A binder for this site on the ABM domain-containing protein had to accommodate mixed chemistry: charged and nonpolar side chains on helices and strands, beside a glycine-containing loop with exposed backbone groups. Covering such a surface displaces water, so buried polar groups need new partners.

Target sequence: MSGVIDALFSYRIKPGMEDRYQAYLDKVLPVTEAQESYVLGYEIFRGDDGTYFQHERYENEEAIWKHMELTAIGQEDFAASTDMLSVSMLGELSQKFRDTYGIGVSYTPFRQVTR

Starting minibinder, 94 residues: MTLEEKAKEIVKAVKELFPDQNMSEETAKKALKIFKGSPELLKELLKEFEESNSLAGFMYFNAAVALGDEKFIKRAKKFLKEHTKNPEIKKVLS

All structures and effects on binding were computational predictions rather than measurements.

In the starting model, binder loop residues Asp20 and Asn22 formed backbone hydrogen bonds with target Gly102, Gly104 and Val105. The binder's fourth helix lay across target residues including Ala79, Met84, Thr100 and Tyr101, with its fifth helix alongside.

## Mutant 1: D20H, N53S, N62L, R75F

With D20H, N53S, N62L and R75F, predicted binding weakened sharply relative to the start. Binder Asn62 had hydrogen-bonded to the backbone of target Asp99 and Thr100, which a leucine side chain cannot do. The mutant could not be placed reliably, however, and no single substitution could be blamed.

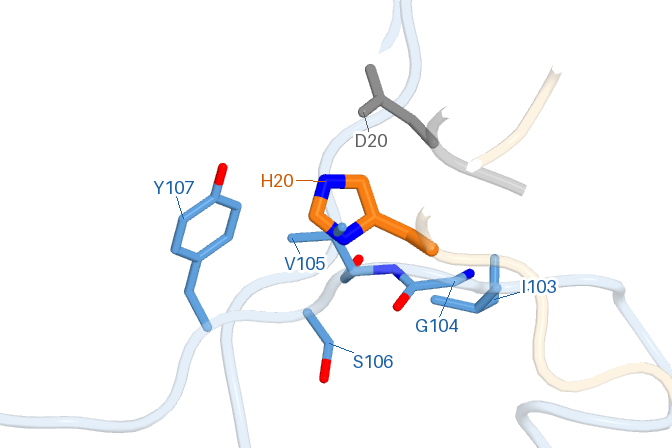
D20H overlaid on the earlier pose near target Ile103 to Tyr107, with the old side chain gray, the new one orange and target residues blue. Dashes in these pictures mark polar contacts in a single prediction; the description keeps to bonds found in a majority of the models.

## Mutant 2: N53D, G57V, L67Y, R75Y

N53D, G57V, L67Y and R75Y left a much weaker predicted binder than the start, with no dependable binding geometry. Binder Asn53 had rested against target Asp83, so aspartate may have introduced repulsion. Valine in place of binder Gly57 may also have crowded target Ala79.

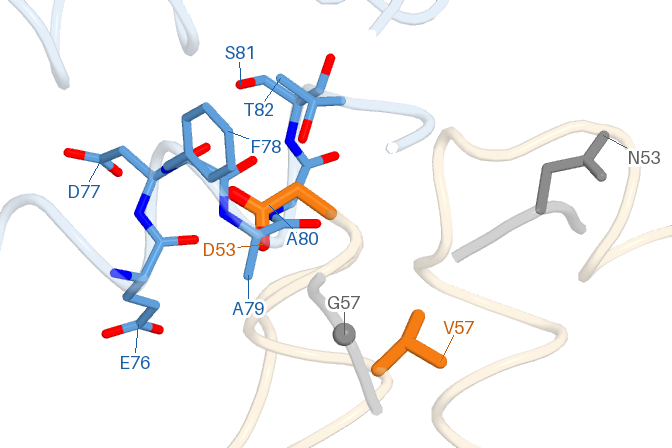
N53D and G57V overlaid on the earlier pose near target Glu76 to Thr82.

## Mutant 3: K15W, A63Q, L67S, F79I

In the K15W, A63Q, L67S and F79I mutant, the modelled association was far weaker than at the start. Binder Ala63 and Leu67 had both contacted target Thr100. Enlarging one and shortening the other plausibly spoiled that fit, although the new arrangement was too uncertain to tell.

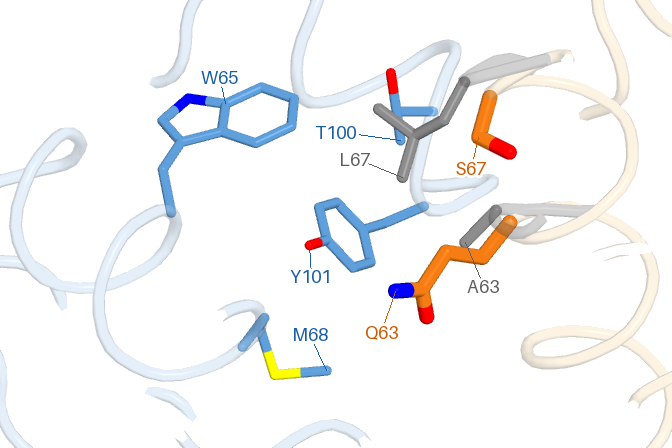
A63Q and L67S with target Trp65, Met68, Thr100 and Tyr101.

## Mutant 4: K8E

K8E made essentially no difference to predicted complex formation. Neither residue at this position in the binder's first helix kept contact with the target, which probably explained the tolerance of charge reversal. The starting design was retained.

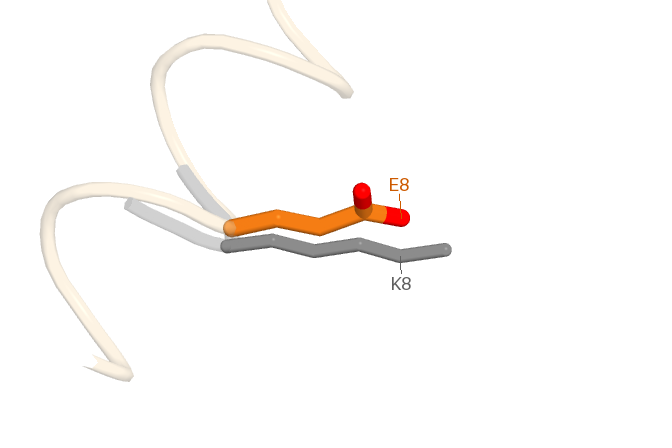
K8E, with no target residue near enough to draw.

## Mutant 5: D20V, N22L, T27R, R75M

With D20V, N22L, T27R and R75M, computed binding came out far weaker than for the start, and no trustworthy complex emerged. Binder Asp20 and Asn22 had bonded to the target loop through their backbones. Hydrophobic replacements might have disfavored that conformation, but their effect was not isolated.

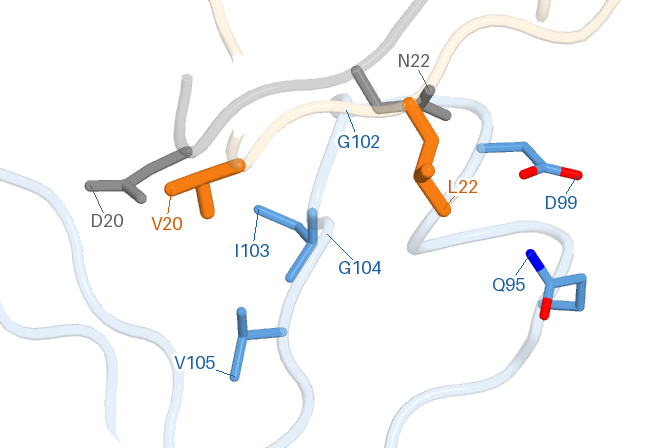
D20V and N22L with target Gln95, Asp99 and Gly102 to Val105.

## Mutant 6: F72K

The F72K mutant was predicted to bind far better and became the best design so far. Phe72, in the binder's fifth helix, had made no persistent target contact, whereas lysine just reached target Glu69. Attraction to this acidic region, or removal of an unused hydrophobic group, may have mattered more than so light a contact suggested.

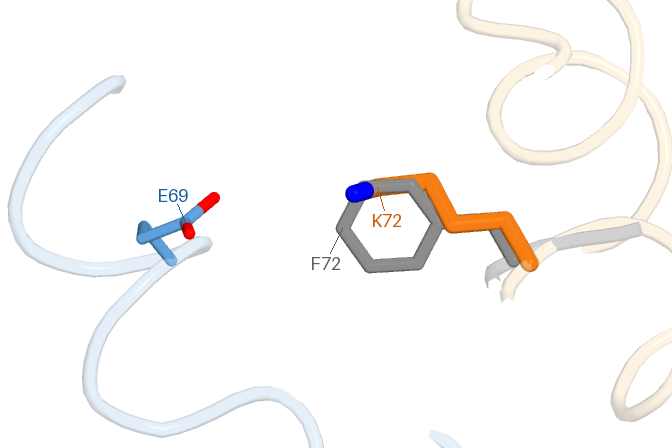
F72K with target Glu69.

## Mutant 7: D20N, Y60L

With D20N and Y60L, predicted binding improved, and both were carried forward alongside F72K. Binder Asn20 kept the backbone bonds to target Gly104 and Val105 while shedding a negative charge. Binder Tyr60 had contacted target Glu76 and Ala79; leucine instead met Gln75 and Glu76. Either reduced repulsion or a better helix fit could have contributed.

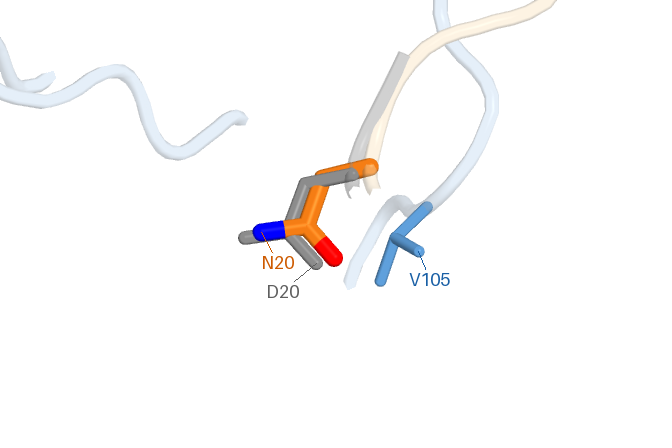
D20N with target Val105.

## Mutant 8: A63G

A63G left a far weaker predicted binder than the best design so far. Glycine preserved the backbone hydrogen bond to target Thr100 but lost alanine's packing against Thr100 and Tyr101. The methyl group apparently filled a useful space, and glycine may also have destabilized the binder's fourth helix.

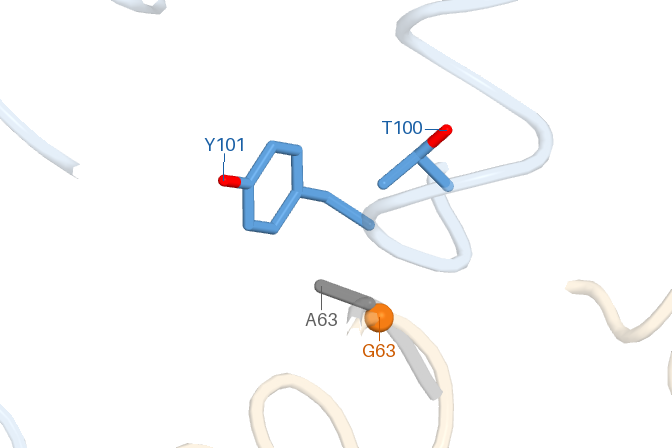
A63G with target Thr100 and Tyr101.

## Mutant 9: N22D

In the N22D mutant, the modelled association was about as strong as in the best design so far, and the substitution was not kept. The bond to target Gly102 persisted, consistent with its using only backbone atoms. An added contact between binder Ala56 and target Met84 brought no evident benefit.

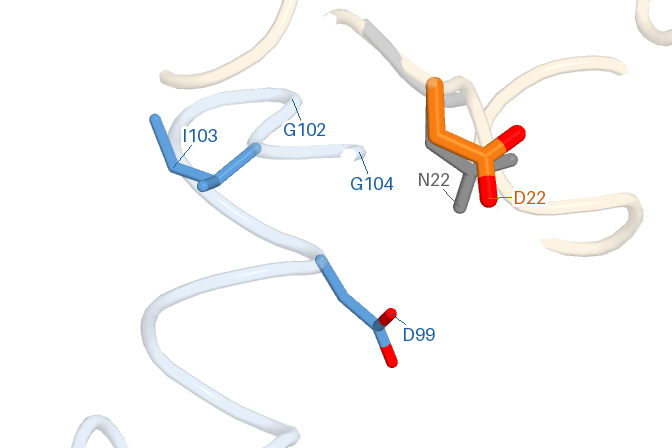
N22D with target Asp99 and Gly102 to Gly104.

## Mutant 10: Q21S, F49L

Q21S and F49L produced a loss in predicted binding, and the pair was dropped. Binder Ser21 brushed fewer target residues than glutamine had, while position 49 remained off the interface. Binder Ser24 and Ala66 lost their contacts with target Asp99 and Thr100, respectively, suggesting a shift that either substitution could have caused.

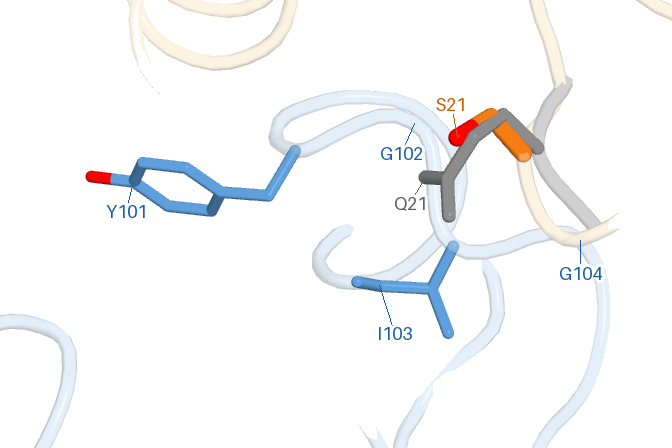
Q21S with target Tyr101 to Gly104.

## Mutant 11: N62A, A63P, L67K, I73L

With N62A, A63P, L67K and I73L, computed binding came out far weaker than for the best design so far. Binder positions 62 and 63 lost their hydrogen bonds to the target backbone at Asp99 and Thr100, and proline, which lacks an amide hydrogen, may have distorted the helix. A new salt bridge from binder Lys67 to target Glu69 did not compensate.

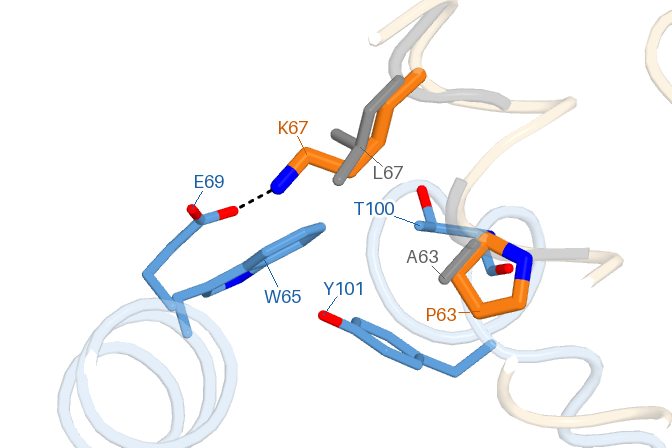
L67K and A63P with target Trp65, Glu69, Thr100 and Tyr101.

## Mutant 12: N22Y, F49L

The N22Y and F49L mutant was expected to bind about as well as the best design so far and was not adopted. Binder Tyr22 kept the backbone bond to target Gly102 and added packing and a hydrogen bond with Asp99. Binder Ser24 and Ala66 lost their contacts, as in the earlier F49L mutant, perhaps cancelling a gain.

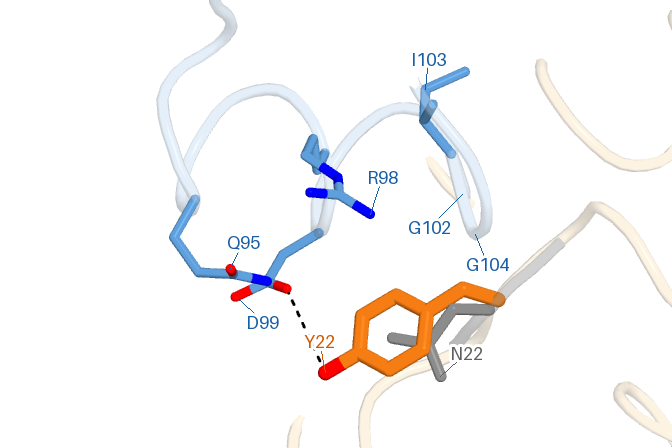
N22Y with target Gln95, Arg98, Asp99 and Gly102 to Gly104.

## Mutant 13: Q21S, N22Y, E50A, H83F

With Q21S, N22Y, E50A and H83F, predicted binding improved, and all four were carried forward. Binder Tyr22 hydrogen-bonded to target Gln95 and Asp99 and lay against Arg98, Asp99 and Gly102 to Gly104, while binder Ser21 bonded to the Gly102 backbone. This network apparently outweighed losses that included hydrogen bonds from binder Asn20 to target Val105 and from binder Asn62 to target Asp99. Binder Ala50 and Phe83 made no lasting target contacts, although indirect contributions remained possible.

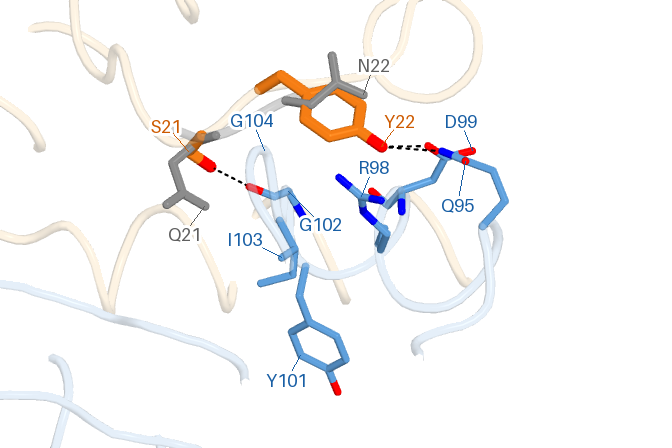
N22Y and Q21S with target Gln95, Arg98, Asp99 and Tyr101 to Gly104.

## Mutant 14: L17R, S21F, Y22N, M59F

L17R, S21F, Y22N and M59F left a much weaker predicted binder than the best design so far. Binder position 22 retained only its backbone bond to target Gly102, and the Ser21 hydrogen bond disappeared. Both new phenylalanines reached target Val87, but added hydrophobic contact seemingly could not replace the loop network. Any effect of binder Arg17, off the interface, was unresolved.

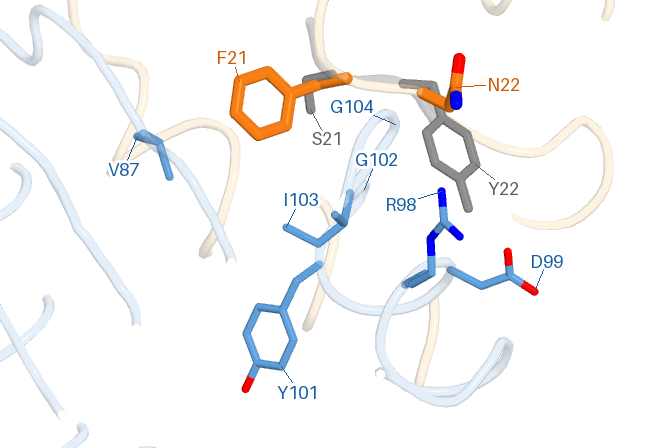
Y22N and S21F with target Val87, Arg98, Asp99 and Tyr101 to Gly104.

## Mutant 15: A63T, F79H

In the A63T and F79H mutant, the modelled association was far weaker than in the best design so far. Binder Thr63 still hydrogen-bonded to target Thr100, but lost alanine's backbone-to-backbone bond and packing there, suggesting that a branched side chain fitted poorly. Binder His79 exchanged contact with target Glu76 for Ala80 and may have shared responsibility.

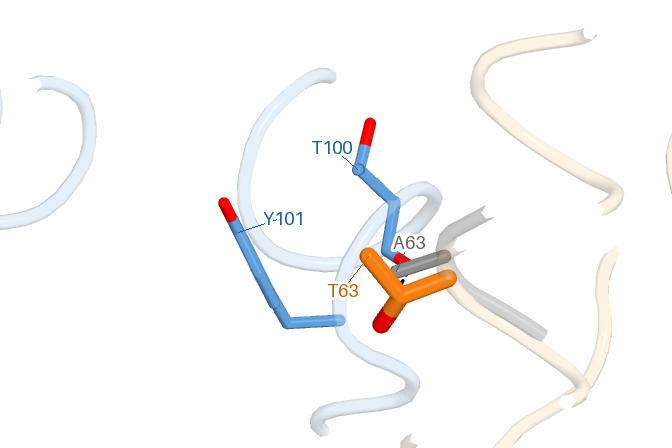
A63T with target Thr100 and Tyr101.

## Mutant 16: S54E

S54E brought a loss in predicted binding and was not kept. Binder Ser54 had only grazed target Lys14 and Ala79, whereas glutamate formed a salt bridge with Lys14. Elsewhere, binder Ser21 lost its bond to target Gly102, and binder Tyr22 its bonds to target Gln95 and the Asp99 backbone. The new ion pair may have come at the expense of the loop's fit.

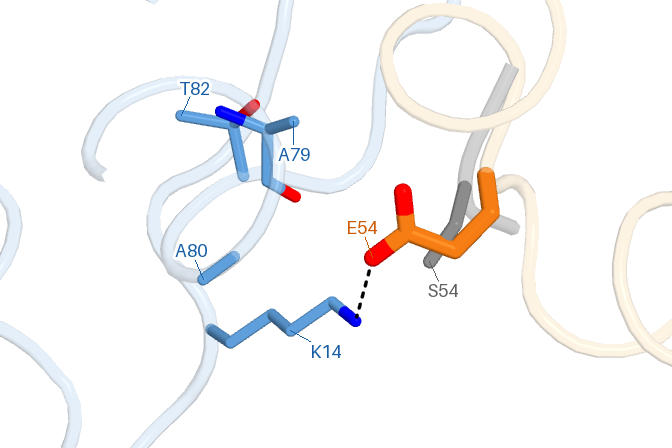
S54E with target Lys14, Ala79, Ala80 and Thr82.

## Overall design and target preferences

Mutant 13 was the best design overall and was predicted to bind far better than the start. It carried D20N, Q21S, N22Y, E50A, Y60L, F72K and H83F.

Final sequence: MTLEEKAKEIVKAVKELFPNSYMSEETAKKALKIFKGSPELLKELLKEFAESNSLAGFMLFNAAVALGDEKKIKRAKKFLKEFTKNPEIKKVLS

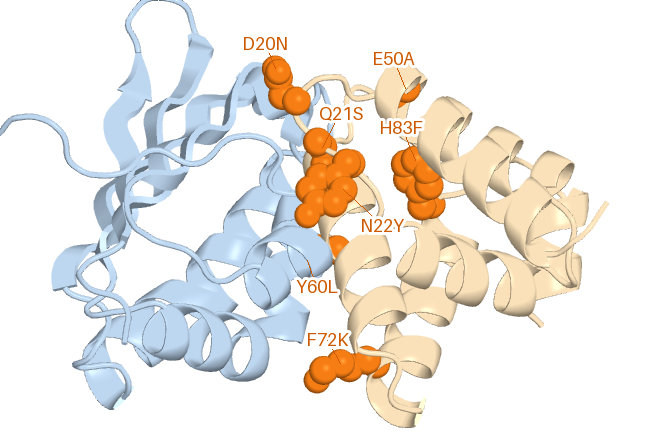
The final complex, with the target pale blue, the binder pale orange and side chains that differ from the start as orange spheres.

The predictions favored positive charge facing the target's acidic helix. Binder Lys72 gave the only gain traced to a single substitution and, in the final model, paired with target Glu69, while binder Arg75 paired with Glu76. Along the binder's fourth helix, they favored alanine at position 63 against target Thr100 and Tyr101, flanked by leucines at 60 and 67. At the target loop, they favored backbone pairing through binder Asn20, a small polar residue at 21 and tyrosine at 22. Support for these loop residues and the leucines came only from combined substitutions.

The predictions argued against glycine at binder position 63, and every combination that put a larger residue or proline there, or replaced binder Asn62, Leu67, Arg75 or Phe79, also fared much worse. Extra salt bridges or aromatic contacts were not sufficient in themselves, particularly when existing hydrogen bonds around target Asp99 to Gly102 were lost.